Substitutions in an antibody Fv against a DUF6894 protein

The target was a DUF6894 domain-containing protein from Pseudomonadota: MPLYFFDIYNDETTEDDNGIELADSEAALKRARAEAQNLAAESIREHGHLILDHRIVVRDGNGATIGEVRFDEAVEVRQSGGKSEPRRS

The starting Fv, with heavy (HC) and light (LC) chains each numbered sequentially, was: VH: EVQLVQSGPELKKPGASVKVSCKASGYSFSLYLINWVRQAPGQGLEWMGWIDPFDGKPTYADDFKGRFVFSLDTSVSTAYLQISSLKAEDTAVYYCERPYAADNWGQGTLVTVSS VL: DIQVTQSPSSLSASVGDRVTITCITSTDVKNNLNWYQQKPGKVPKLLISGASKLRPGVPSRFSGSGSGTDFTLTISSLQPEDVATYYCLQDSSSSWTFGQGTKVEIK

Structure prediction before any mutation:
Amino acid sequence: MPLYFFDIYNDETTEDDNGIELADSEAALKRARAEAQNLAAESIREHGHLILDHRIVVRDGNGATIGEVRFDEAVEVRQSGGKSEPRRS
Amino acid sequence: EVQLVQSGPELKKPGASVKVSCKASGYSFSLYLINWVRQAPGQGLEWMGWIDPFDGKPTYADDFKGRFVFSLDTSVSTAYLQISSLKAEDTAVYYCERPYAADNWGQGTLVTVSS
Amino acid sequence: DIQVTQSPSSLSASVGDRVTITCITSTDVKNNLNWYQQKPGKVPKLLISGASKLRPGVPSRFSGSGSGTDFTLTISSLQPEDVATYYCLQDSSSSWTFGQGTKVEIK
């Protein structure tokens, strides 16, 4: 299976030096989304904030970027009584 | 710094159970597999299987389907190996490992099963 | 499961000797074969991944070769610090297999 790497851009930049073998790029992006949700929850618990342009960037074994997951894409923030517009990015 | 720190040695009687812990630090626990590897005294390495913290799904080697259970507590970045109905032949050092490029090993946990 | 047969089970050689260890797999694993070193009293260490890729910090006297079913670890000039047990690991599928190990000693 191909190797994928997860670079984390939050309060620090953490480049992935290990990677993990996953079936394809779709599996890698799904995994990044779940971890972005985990990191967003941790940011709230540990620091009391959520920074929506934090992100995880996924690279393949050749170093090419295959995609990114921003925290505002991984989580939805709403006000009660309102209706969010679908995002178009 | 990536670290895998395992629980201390265990002395058990046949028929008992044991739970070995492996606490991970220095990396995003949910992104990577945890392998379990056994080494009986004077013997070689045996791959027992892995657990994936992403979905909590274990995969066991054929010889380790049954009395061996992998589990997680993601809130404390810890993997567990539980062995039930202990036999003398379970006497070994048990390692946890984060596989692939960086290749990180726990220090090992000696489990001794004797009457 | 894929069976892995490692040979020899032990060897004794002099400092400076060329040492060769082999692993044979029961099925074609392509290049999905790794080599580990375990020094006495220490945890294992990955030396070579993907049959031939030397890991960072591993001395260049170590090399790996082969593909498919036949694989070789070579130590071009044995050093005292190379006293260890060496293991191959096939990782071509969701079931991984270590070889039995080769204990290397100095005469």

All structures and outcomes here were predicted by computer, and none was measured in an experiment.

1. HC Y32W+Y100E was predicted to bind far worse than the starting design, the first parent. HC Y32 had hydrogen-bonded to target D16 and rested against D16 and G19, while HC Y100 had lain against target N18, I20 and E21. The variant could not be placed reliably on the target. A glutamate near target E21 may have been repelled, but the two substitutions could not be judged separately.

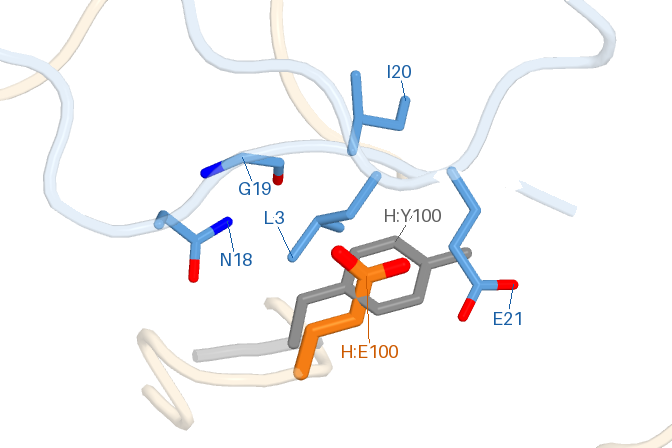
HC Y100E overlaid on the parent's pose, with the old side chain in gray, the new one in orange, and target L3, N18, G19, I20 and E21 in blue. Each close-up shows one of several predicted models, with close polar atoms joined by dashes; some don't hold up in repeat predictions, and the text doesn't count them.

2. With LC D91H, predicted affinity rose sharply. The aspartate had sat close to target E21, bringing like charges together, whereas the histidine hydrogen-bonded to that glutamate. The gain probably came from exchanging a repulsion for a favorable polar contact. This variant became the parent.

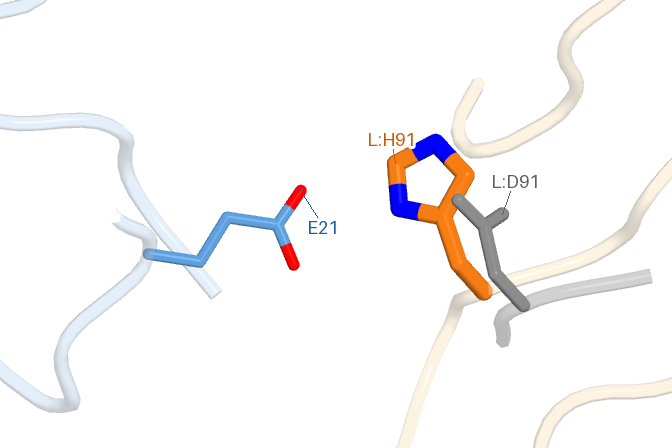
LC D91H beside target E21.

3. HC F54W+Y100K ranked far lower than the new parent. HC F54 had leaned on the target helix at R31 and A34, and HC Y100 had covered target L3, N18, I20 and E21. No dependable binding geometry emerged for the variant. The bulkier tryptophan may have crowded the helix, or the flexible lysine may have been a poor replacement for a broad aromatic ring.

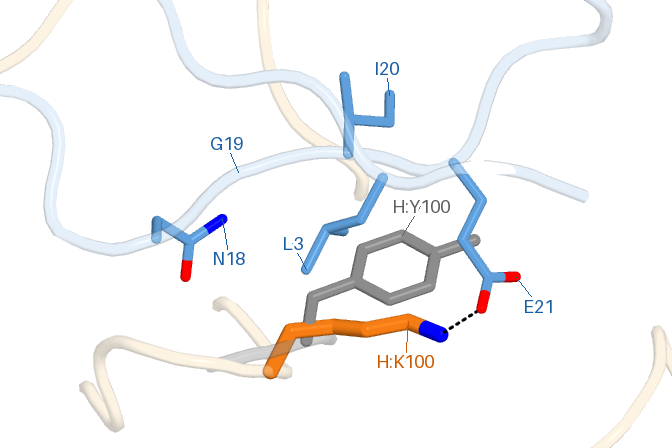
HC Y100K with target L3, N18, G19, I20 and E21.

4. LC W96F was predicted to be neutral. Neither ring made a persistent contact with the target. Elsewhere, HC S28 gained packing against target E35, without an evident benefit, and the parent was kept.

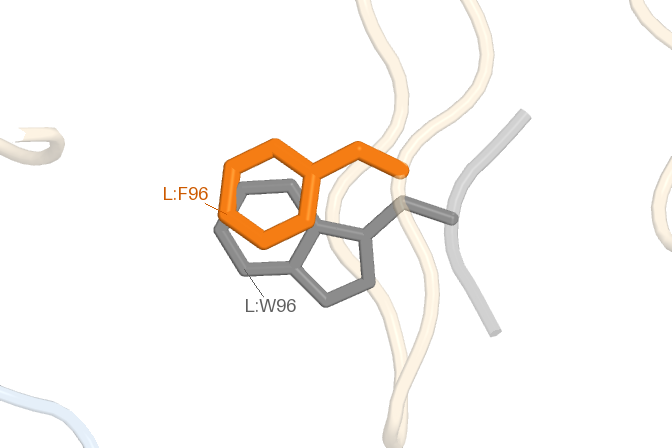
LC W96F, with no target residue near enough to be drawn.

5. HC Y32A weakened the modelled interaction. Alanine gave up the tyrosine's hydrogen bond to target D16 and its packing against D16 and G19, and only grazed target N18 and I20. Nearby, HC S30 gained a hydrogen bond to target E35, and HC L31 traded its backbone hydrogen bond to target R31 for packing. These adjustments apparently could not make up for the missing ring and hydroxyl, so the tyrosine stayed.

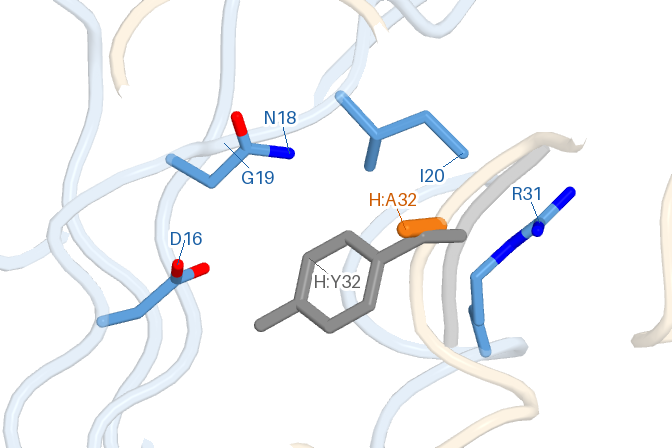
HC Y32A among target D16, N18, G19, I20 and R31.

6. Predicted affinity fell with HC D52E. Glutamate preserved the aspartate's salt bridge to target R31, but the surrounding contacts changed. HC L33, Y32 and Y100 lost their packing against target I20, G19 and N18, respectively. Meanwhile, HC L31 and Y32 settled against target I20, and HC S30 hydrogen-bonded to target E35. The extra methylene probably kept the salt bridge at the expense of the neighboring fit, and the substitution was dropped.

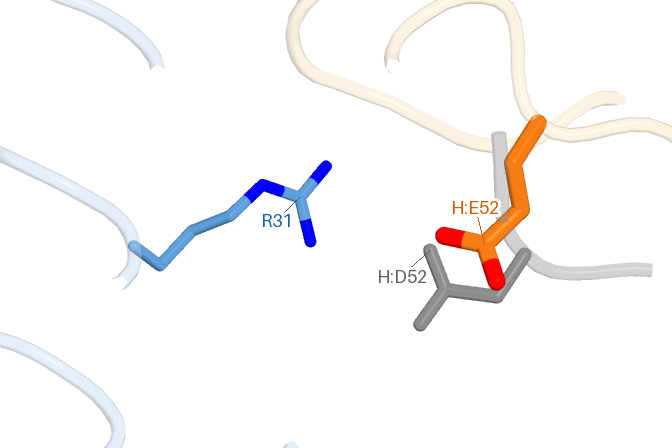
HC D52E next to target R31.

7. HC L31Y+P99R was predicted to be strongly deleterious. In the parent, HC L31 had nestled against target F6 and E35 and made a backbone hydrogen bond to target R31, while the backbone of HC P99 had bonded to target N18. The variant's placement was too uncertain to assign contacts. Crowding by the tyrosine and loss of the proline's conformational restraint were both plausible causes.

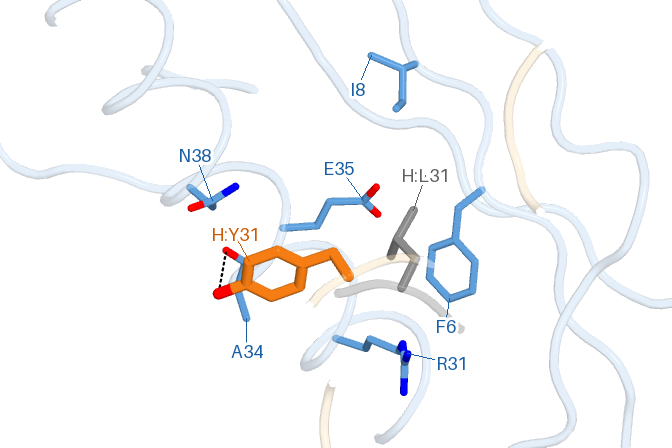
HC L31Y with target F6, I8, R31, A34, E35 and N38.

8. HC P99L+Y100T made the modelled interaction much weaker. The Fv shifted on the target, and HC T100 lay against target T14, E15 and D16, away from the tyrosine's former patch. Where the proline had bonded to target N18, HC L99 made packing contacts and backbone hydrogen bonds with both D17 and N18. CDR-H1 picked up contacts with target I8, E35 and L39, but HC Y32 lost its bond to target D16 and its packing against G19, and HC R98 stopped packing against target N18. The new contacts seemed a poor exchange for the original arrangement.

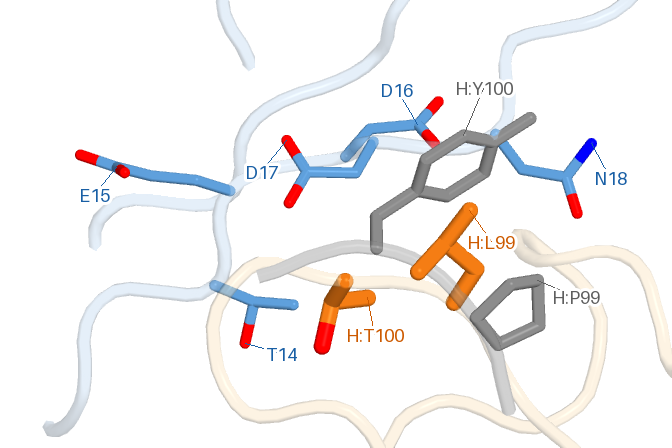
HC P99L+Y100T with the parent overlaid on the new pose, showing target T14, E15, D16, D17 and N18.

9. HC F54Y ranked about level with the parent and was not carried forward. Tyrosine lay against target R31 and A34 just as phenylalanine had. This suggested that the shared ring did the work and the hydroxyl added little.

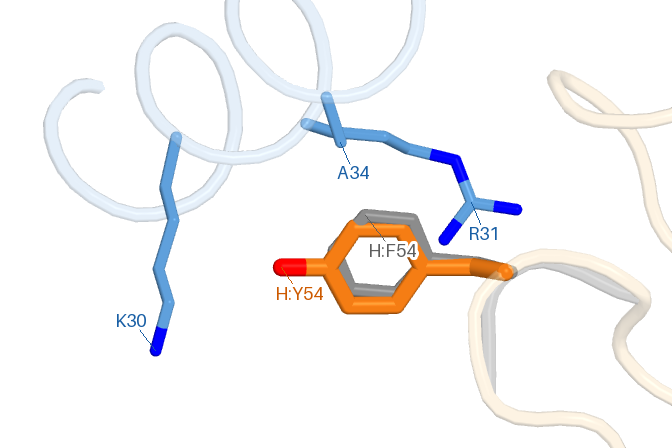
HC F54Y alongside target K30, R31 and A34.

10. HC D103S + LC S93G+S94G was predicted to bind better and became the parent. HC position 103 only brushed target N18 before and after, and neither LC position held a stable target contact. HC S28 gained packing against target E35, but that had also happened in the neutral variant 4, so the contacts did not explain the gain. Removing a negative charge near an acidic target loop, or making CDR-L3 more flexible, might have helped.

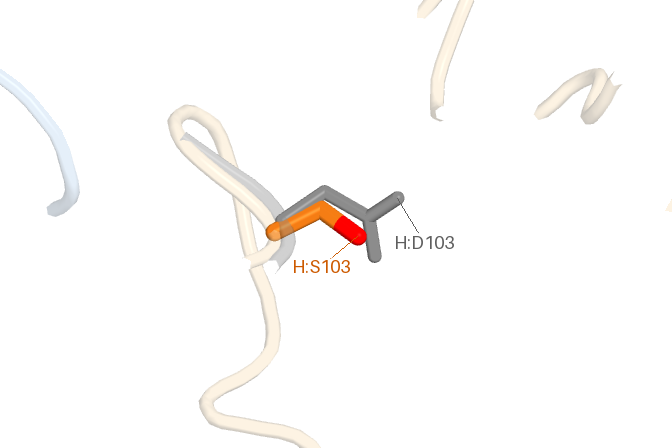
HC D103S, with no target residue within drawing distance.

11. With HC S30Q+L33F+Y100K, predicted affinity fell steeply. HC S30 had made a backbone hydrogen bond to target R31, whereas glutamine only skimmed R31, E35 and N38. HC F33 still met target I20. HC K100 formed a salt bridge with target E21 and a backbone hydrogen bond to N18, but of the tyrosine's broad packing it kept only E21. LC H91 lost its bond to target E21, and HC A102 its packing against target D17. The lysine may have displaced the histidine from their shared partner, although its effect was not isolated.

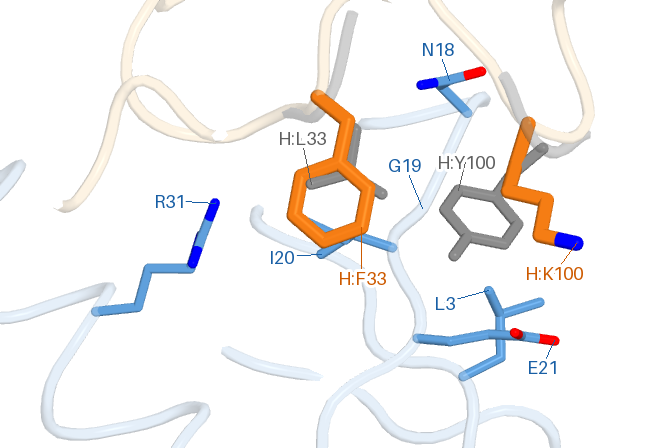
HC Y100K and L33F with target L3, N18, G19, I20, E21 and R31.

12. HC S28D+Y32R ranked far below the parent. HC S28 had hydrogen-bonded to and packed against target E35, and HC Y32 had engaged target D16 and G19. The prediction gave no trustworthy pose for the variant. Aspartate may have been repelled by target E35, while arginine, despite a charge complementary to target D16, may have lacked the tyrosine's fit.

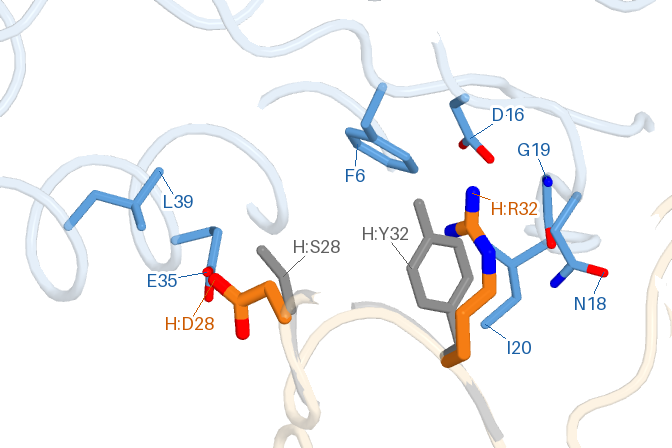
HC S28D+Y32R overlaid on the parent's pose, with target residues including D16, G19, E35 and L39.

13. HC P58T + LC W96F strengthened the modelled interaction, and the pair was carried into the parent. Neither position contacted the target consistently, before or after, but a salt bridge appeared between LC R55 and target D17, suggesting an indirect effect. LC W96F alone had been neutral in an earlier parent, so the gain could have come from HC P58T, the combination or the changed background.

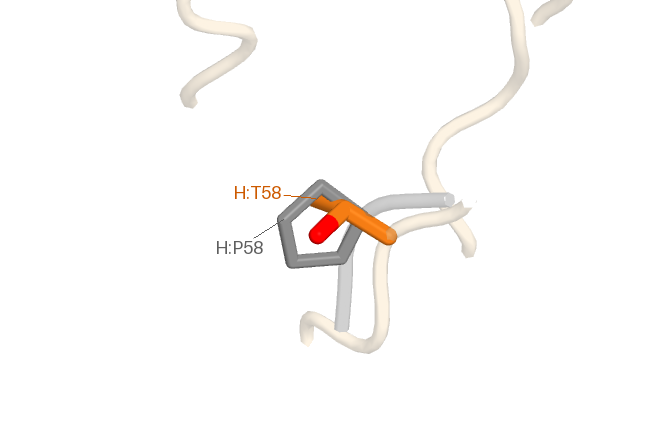
HC P58T, with no target residue close enough to appear.

14. HC D52E, now made in this parent, was predicted to bind far worse. The salt bridge to target R31 again survived. HC S30 exchanged its backbone hydrogen bond to target R31 for hydrogen bonds to E35 and N38, while HC S28 lost packing against target E35. As in variant 6, HC L33 no longer packed against target I20, supporting the inference that side-chain length mattered at HC position 52 even when charge was conserved.

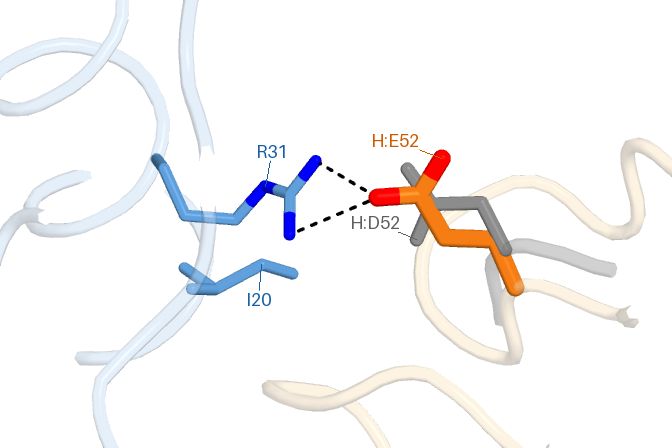
HC D52E with target I20 and R31.

15. HC Y100T+A102L brought a large fall in predicted affinity. HC Y100 had spanned target L3 and N18 through E21, while HC A102 had fitted against target D17 and N18 and bonded to N18 through its backbone. The variant could not be positioned with confidence. Threonine may have been too small to cover the tyrosine's patch, or leucine too large for the alanine's space.

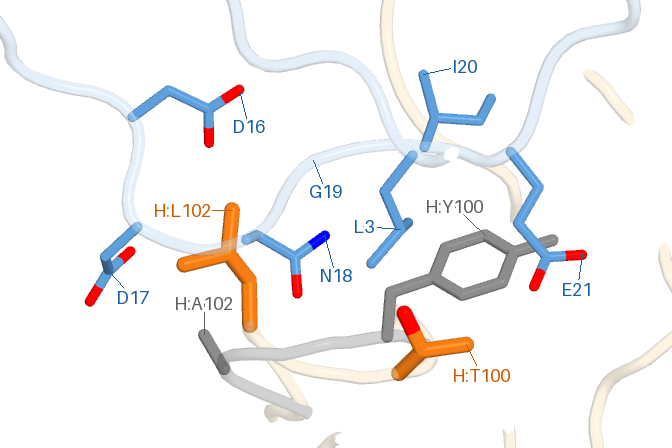
HC Y100T+A102L overlaid on the parent's pose, with target L3 and D16 through E21.

The best design overall was variant 13, carrying HC P58T+D103S and LC D91H+S93G+S94G+W96F. It ranked far higher than the start, and its interface was predicted with confidence.

Its sequence was: VH: EVQLVQSGPELKKPGASVKVSCKASGYSFSLYLINWVRQAPGQGLEWMGWIDPFDGKTTYADDFKGRFVFSLDTSVSTAYLQISSLKAEDTAVYYCERPYAASNWGQGTLVTVSS VL: DIQVTQSPSSLSASVGDRVTITCITSTDVKNNLNWYQQKPGKVPKLLISGASKLRPGVPSRFSGSGSGTDFTLTISSLQPEDVATYYCLQHSGGSFTFGQGTKVEIK

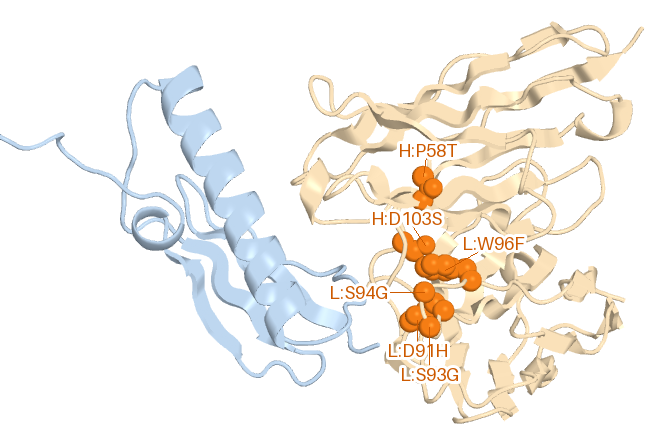
The final complex, with the target in pale blue, the Fv in pale orange and side chains that differ from the start as orange spheres.

The predictions favored a binder that held both the target loop from D16 to E21 and the helix around R31 and E35. On the loop, this meant tyrosines at HC 32 and 100, a hydrophobic side chain at HC 33 against target I20, and backbone hydrogen bonds from CDR-H3 to target N18. The loop's acids were matched by histidine at LC 91 for target E21 and arginine at LC 55 for target D17. On the helix, the favored design offered serine at HC 28 and leucine at HC 31 against target E35, and the short aspartate at HC 52 for target R31. Either phenylalanine or tyrosine served at HC 54.

The predictions disfavored an acid facing target E21, truncation of HC Y32 and lengthening of HC D52. Every variant that replaced HC Y100 or P99 ranked far lower, although each also carried another substitution. Predicted gains came from keeping the main HC contacts, replacing a like-charge pairing with a hydrogen bond, and changing positions at or beyond the edge of the interface.